Swapping side chains on a nanobody against a tail protein

The target is a tail protein from the Rhizobium/Agrobacterium group, possibly a single domain of it: MTETVTVALAKPVTNGETTITELTFREPTVGDLIIGDQMNGQLSKMTAILASISDTPLPAFKKIGAKDFSKIVTATAGLLGNEKKKDTTGG

The starting nanobody, numbered sequentially along its chain: QVQLVESGGGLVQAGGSLRLSCAASGFIEGLLFEGWYRQAPGKEREFVAAINVYDGDTYYADSVKGRFTISRDNAKNTVYLQMNSLKPEDTAVYYCAVSTTDGPRTEEYYDYWGQGTQVTVSS

The predicted pose of the binder on its target:
């Protein structure tokens, strides 16, 4: 089953004529992670990966505010393999 | 390979100031918080301060509020701990740490740790 996470933006952003009010993130593939390797710096790598797994053009994704970005990182922790609370007993 | 390197420790008189730095190298997928912990001889390691790397929200132990300030320079990927009005009780090894889990004060959520830098406050 494909796990996804949807995050609502407190401050919507535009992608062309479309207004993005929420984003849906899927589990990353190696291809998504490789996109991050093409960037330099912690923030740029995270931004590229998250844009890729939400199928959002990078220019539009870059308009997301810092508070919303932090919310996205927190919400997608499980998809990135970082969430520890849900697996405290090994399942 | 993620590496955290602390610097800025040393010997200082009570009432003095020190600024600790922690430079992070390598990419940390899902990085949320950079923080400082400290451990005095014979005591458990305790939380000092943390900062959310994206929105800049800060968190402090009660014992350091008003005296210590955590900040981050995103361009240098470096976090700082400004320690003012130092007391002998602040004597400890100070560790930089990073977390990918929401819980800035929860030590078990910090996955990567520096080697520590000694701070000694003389009376």
């Amino acid at each position: 089953m494909t796990e996804t996470v949807t995050v609502a933006l407190a401050k919507p952003v535009t992608n062309g004529e479309t207004t993005i009010t929420e984003l849906t993130f899927r589990e990353p593939t190696v291809g998504d992670l490789i996109i991050g390797d093409q960037m330099n710096g912690q923030l740029s790598k995270m931004t590229a990966i998250l844009a890729s797994i939400s199928d959002t053009p990078l220019p539009a994704f870059k308009k997301i505010g810092a508070k919303d970005f932090s919310k996205i990182v927190t919400a997608t922790a499980g998809l990135l393999g970082n969430e520890k609370k849900k697996d405290t007993t090994g399942g | 390979q993620v590496q955290l390197v602390e610097s800025g420790g040393g010997l200082v008189q009570a009432g003095g100031s020190l600024r600790l730095s922690c430079a992070a190298s390598g990419f940390i997928e899902g990085l949320l918080f950079e923080g400082w912990y400290r451990q005095a001889p014979g005591k458990e390691r305790e939380f000092v301060a943390a900062i959310n790397v994206y929105d800049g929200d800060t968190y402090y132990a009660d014992s350091v509020k008003g005296r210590f300030t955590i900040s981050r320079d995103n361009a240098k990927n470096t976090v700082y701990l400004q320690m003012n009005s130092l007391k002998p009780e602040d004597t400890a090894v100070y560790y930089c740490a990073v977390s990918t889990t929401d819980g800035p004060r929860t030590e078990e959520y910090y996955d990567y740790w520096g080697q520590g830098t000694q701070v000694t406050v003389s009376s």

All structures and changes in binding described here are computed predictions, and none has been measured.

What happens when L31R puts a long, positively charged side chain into the nanobody's CDR1? The starting design, our incumbent, has no reliable placement on the target, so Leu31 has no known partners. The modelled interaction gets weaker. The arginine variant cannot be placed reliably either, leaving no contacts to explain the result.

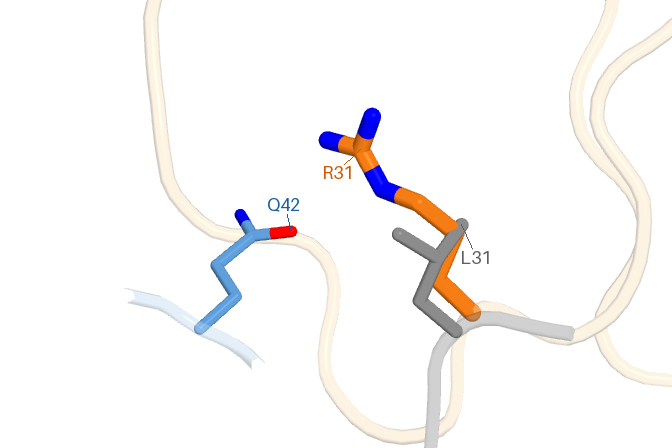
L31R is shown with the old side chain in gray, the new one in orange and the target's Gln42 in blue. These views use one predicted model apiece and draw its polar contacts as dashes; the description keeps to bonds found in a majority of the models.

Does arginine fare differently in CDR2, where Y54R replaces an aromatic ring whose partners are also unknown? The calculation disfavors it. The binding position stays uncertain, so we cannot tell whether the added charge or the missing ring matters.

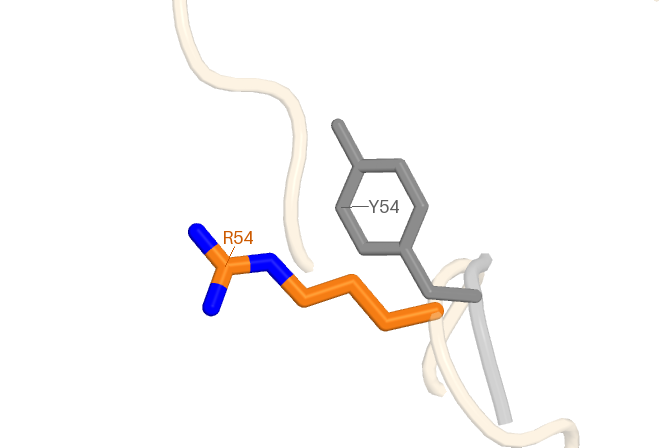
Y54R is shown with the old binder laid onto the new pose and no target residue near enough to draw.

What about G30N, which gives a polar side chain to a CDR1 glycine with no established contacts? The modelled interaction weakens, and the complex remains unsettled. Glycine permits backbone shapes that most residues resist, so the loop may need that freedom.

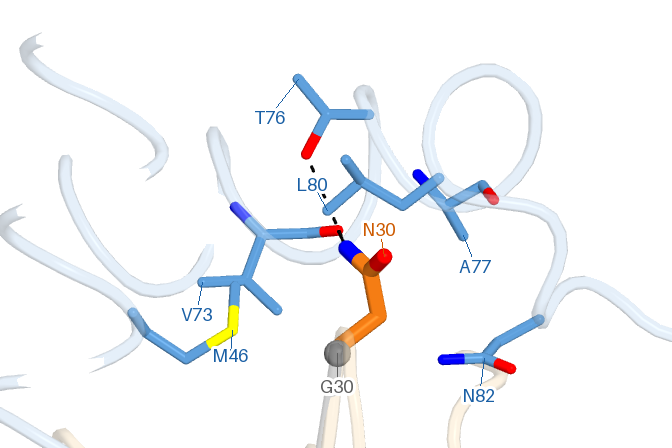
G30N is shown with the target's Met46, Val73, Thr76, Ala77, Leu80 and Asn82.

Suppose L32V shortens a hydrophobic CDR1 residue, likewise without known partners, by one carbon? This swap is disfavored by the calculation. Valine branches closer to the backbone and reaches less far, but no dependable model shows whether that is the cause.

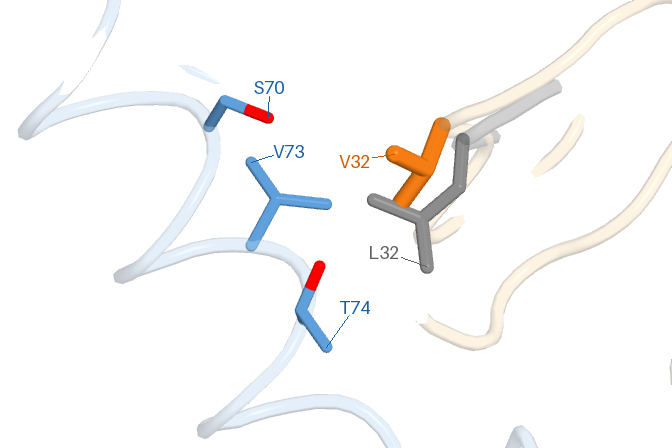
L32V is shown with the target's Ser70, Val73 and Thr74.

Can Tyr54, its contacts still undefined, give up just its hydroxyl in Y54F? The predicted interaction is weaker, with the nanobody's placement still in doubt. Since phenylalanine keeps the ring, aromatic character alone seems insufficient here.

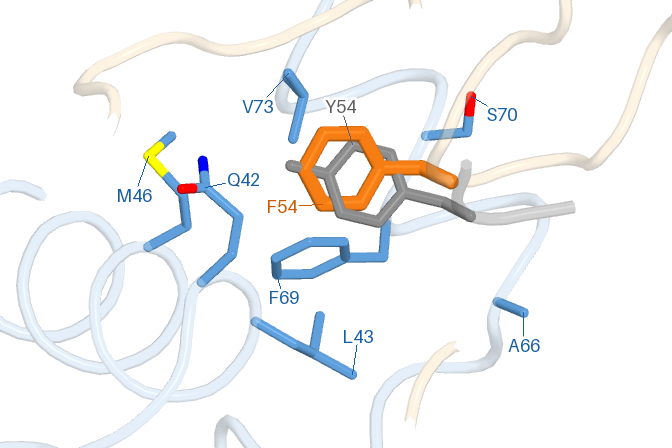
Y54F is shown with target residues including Leu43, Phe69, Ser70 and Val73.

How does F27W do, enlarging a CDR1 ring that has no assigned partner? The calculation prefers the incumbent. Tryptophan offers more surface but needs more room, and this variant's position is too uncertain to judge the fit.

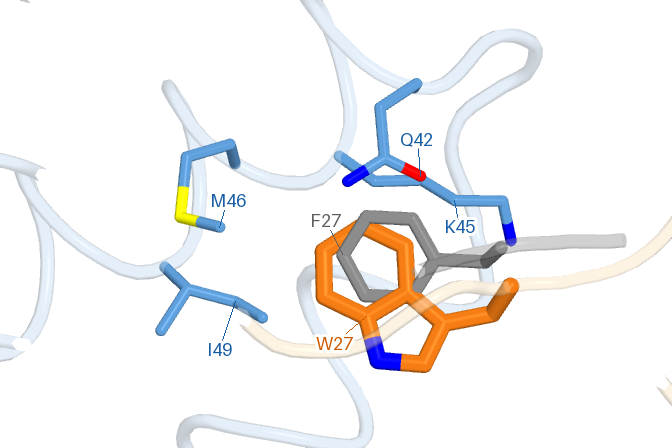
F27W is shown with the target's Gln42, Lys45, Met46 and Ile49.

And if L32F makes Leu32, whose neighbors remain unknown, larger and aromatic? The modelled interaction gets weaker, without a trustworthy complex to inspect. Both a smaller and a larger hydrophobic residue now trail leucine, suggesting that its particular shape matters.

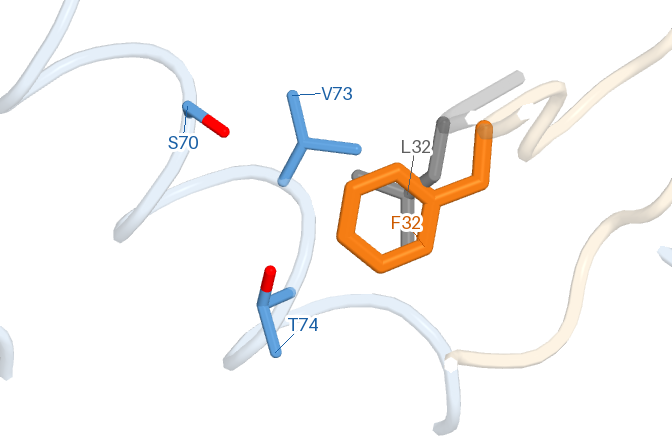
L32F is shown with the target's Ser70, Val73 and Thr74.

What comes of I28A, trimming a CDR1 isoleucine with no defined contacts down to a methyl group? It is disfavored, and the calculation still settles on no binding position. The branched side chain might support the loop, though nothing here confirms it.

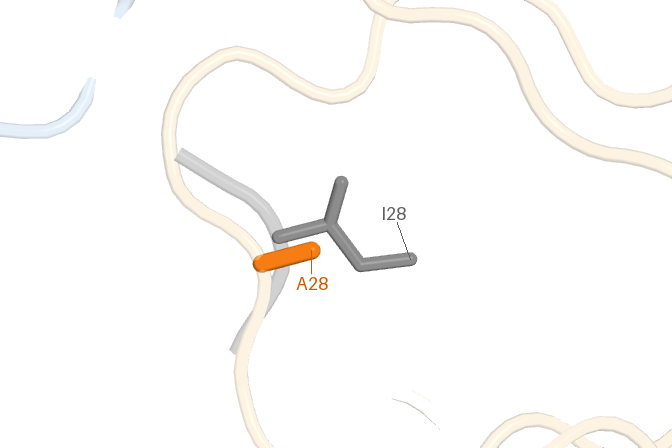
I28A is shown with the old binder laid onto the new pose and no target residue within drawing range.

What if E29L exchanges a negatively charged CDR1 residue, also without known partners, for a hydrophobic one? The modelled interaction gets far stronger, and this design becomes the incumbent. The nanobody now has a credible position, with Leu29 resting against the target's Leu33 and Leu80 and its backbone hydrogen bonding to the target's Asn82. Burying glutamate between leucines would strip water from its charge without offering a partner. Leucine probably removes that penalty while adding nonpolar contact.

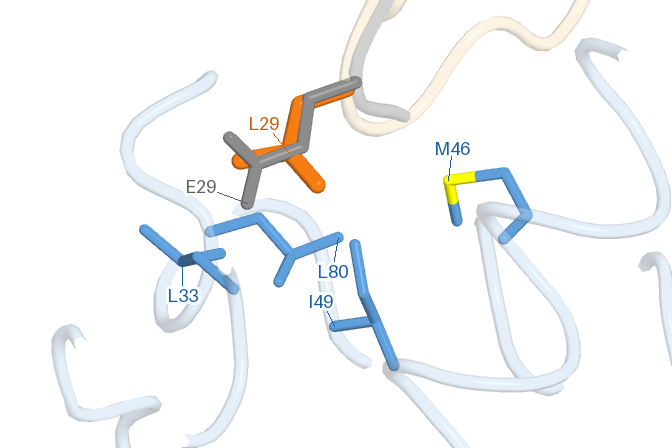
E29L is shown with the target's Leu33, Met46, Ile49 and Leu80.

With Leu29 carried forward, what does Y109E do in CDR3, where Tyr109 lies against the target's Lys84? The calculation favors it, and the incumbent now holds both swaps. Glu109 lies along the target's Lys84 and Lys85 and hydrogen bonds to the backbone of Lys85 and Lys86. Elsewhere in CDR3, Thr100 gains a hydrogen bond to the target's Asn82, Thr101 meets that same residue, and Thr106 reaches the target's Lys86, although Asp111 loses its salt bridge to Lys84. A carboxylate can accept hydrogen bonds from backbone amides, and its charge suits a run of lysines, so it plausibly holds this target loop against CDR3.

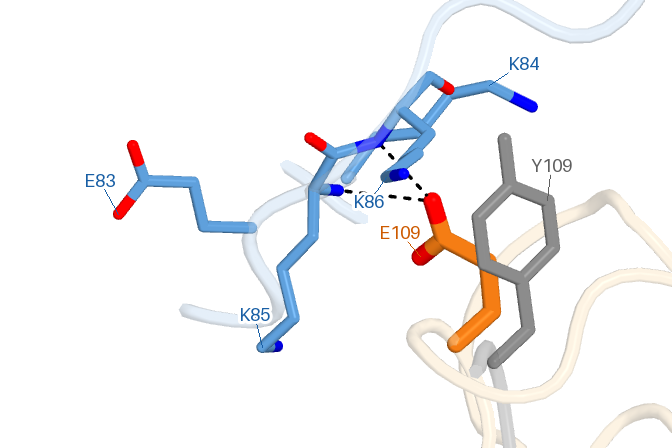
Y109E is shown with the target's Glu83, Lys84, Lys85 and Lys86.

How about P104L, at a CDR3 proline that touches Gly91, the last residue of the target sequence? The modelled interaction gets weaker. Leu104 finds no lasting contact, and the target's Lys86 loses both its contact with Thr106 and its backbone hydrogen bond with Glu109. Proline restricts the backbone, so these more distant losses suggest that it helps shape CDR3.

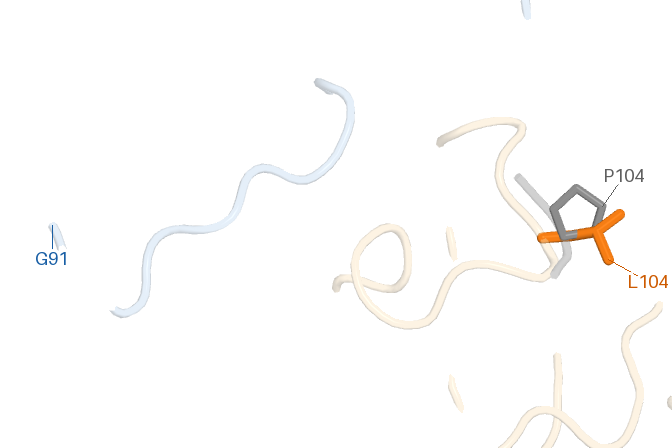
P104L is shown with the target's Gly91.

Could a short, neutral polar residue, through E109T, stand in for the glutamate that grips the target from Lys84 to Lys86? The calculation disfavors the swap. Thr109 makes no persistent contact, and the nanobody's Thr106 lets go of the target's Lys86. Threonine probably lacks both reach and charge. Tyrosine is long but neutral and also trails glutamate, so length alone appears insufficient.

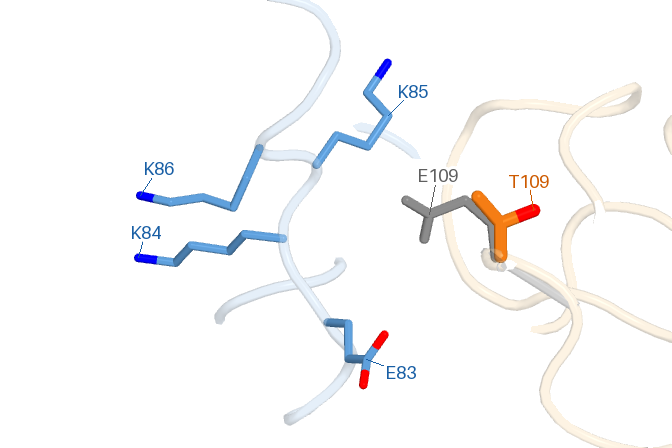
E109T is shown with the target's Glu83, Lys84, Lys85 and Lys86.

What follows when T101S removes a methyl group from Thr101, which sits against the target's Asn82 and Lys84? Predicted binding weakens. Ser101 only grazes the target's Asn82 and Glu83, while Thr100 loses its hydrogen bond to Asn82, Thr106 its contact with Lys86 and Glu109 its contact with Lys84. Serine keeps the hydroxyl, so threonine's methyl and branched shape probably help seat the neighboring residues.

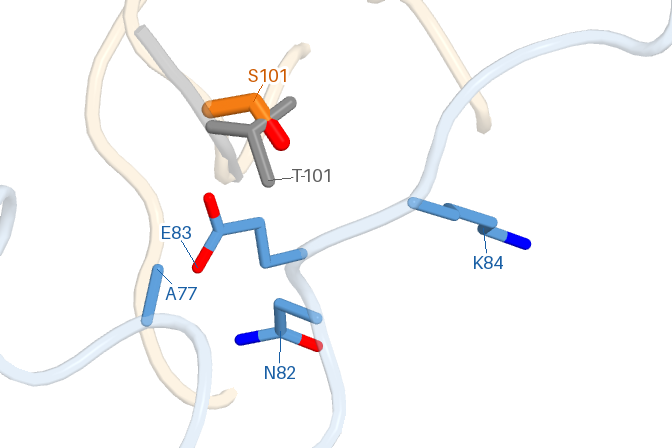
T101S is shown with the target's Ala77, Asn82, Glu83 and Lys84.

What is the effect of D111N, which neutralizes a CDR3 aspartate that forms a salt bridge with the target's Lys85? The modelled interaction stays about the same, and the incumbent is kept. Asn111 merely brushes that lysine, so the salt bridge seems to contribute little. Charged pairs can gain about as much from each other as they give up with water.

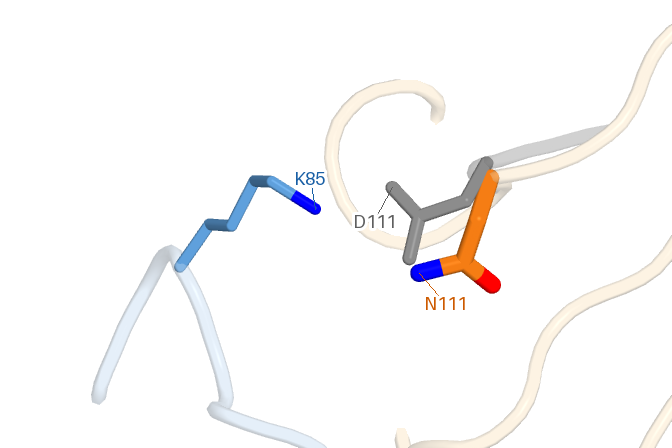
D111N is shown with the target's Lys85.

Back in CDR1, what does I28H do to a residue whose contact is a backbone hydrogen bond with the target's Gln42? The modelled interaction gets far weaker. Yet His28 keeps that bond, and the nanobody's Asp55 even gains one to the target's Ser70, so the contacts do not explain the drop. Since alanine was also disfavored in the starting design, isoleucine may serve the nanobody's own loop structure.

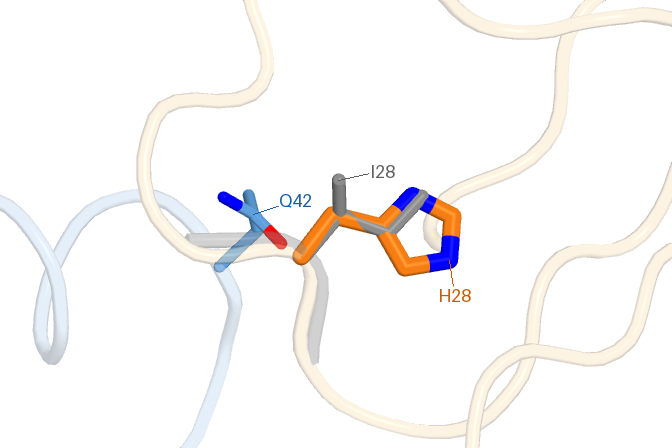
I28H is shown with the target's Gln42.

And L31Y, which puts an aromatic ring where Leu31 leans on the target's Gln42? It is disfavored by the calculation. Tyr31 still meets Gln42, and Asp111 regains its salt bridge with the target's Lys84, but Thr100 loses its hydrogen bond to Asn82, Thr101 its contact with Lys84 and Thr106 its contact with Lys86. A bulkier residue may shift the nanobody enough to disturb CDR3. That would fit the earlier result with arginine, although its contacts were unknown.

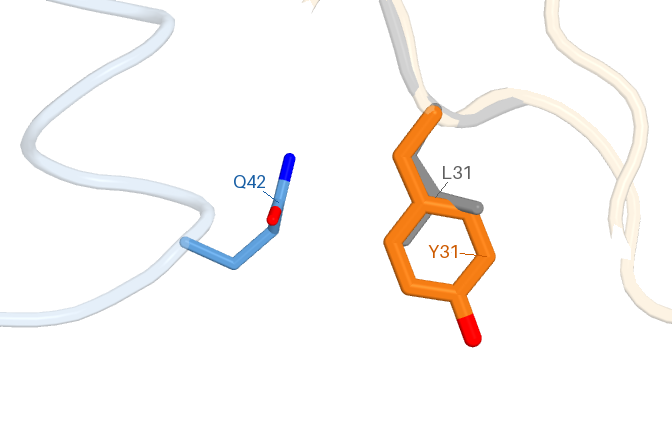
L31Y is shown with the target's Gln42.

The best design overall is E29L+Y109E, which has a confidently modelled interface and is predicted to bind far more strongly than the start: QVQLVESGGGLVQAGGSLRLSCAASGFILGLLFEGWYRQAPGKEREFVAAINVYDGDTYYADSVKGRFTISRDNAKNTVYLQMNSLKPEDTAVYYCAVSTTDGPRTEEEYDYWGQGTQVTVSS

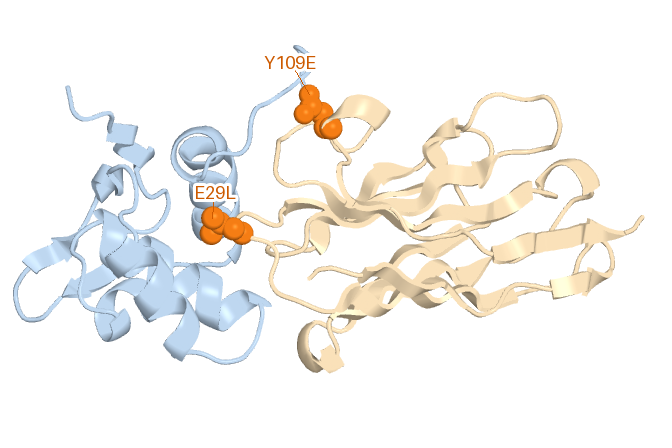
The whole final complex is shown with the target in pale blue, the binder in pale orange and the side chains changed by E29L+Y109E as orange spheres.

So what does this target want from a binder? On its helices, the predictions favor hydrophobic side chains of the right size. The nanobody's Leu29, source of the largest predicted gain, lies against the target's Leu80. Phe27 covers the target's Gln42, Lys45, Met46 and Ile49, Leu31 meets Gln42, and Leu32 meets Val73 and Thr74. From CDR2, Tyr54 covers the target's Leu43, Phe69, Ser70 and Val73, supported by Asn52 and Asp55 at Ser70, neither of which was varied. The preferences for Phe27, Gly30, Leu32 and Tyr54 are less certain because they were tested only before a reliable complex emerged.

Along the target's lysine-rich loop, the predictions favor a polar, acidic CDR3. Glu109 reaches the target's backbone, Thr101 sits against Asn82 and Lys84, and Pro104 probably maintains the loop's shape. The untested Glu108 pairs with the target's Lys86, while the charge on Asp111 appears dispensable. The calculations argue against glutamate at binder position 29, larger residues at 31, alanine or especially histidine at 28, serine at 101, leucine at 104, and neutral tyrosine or threonine at 109.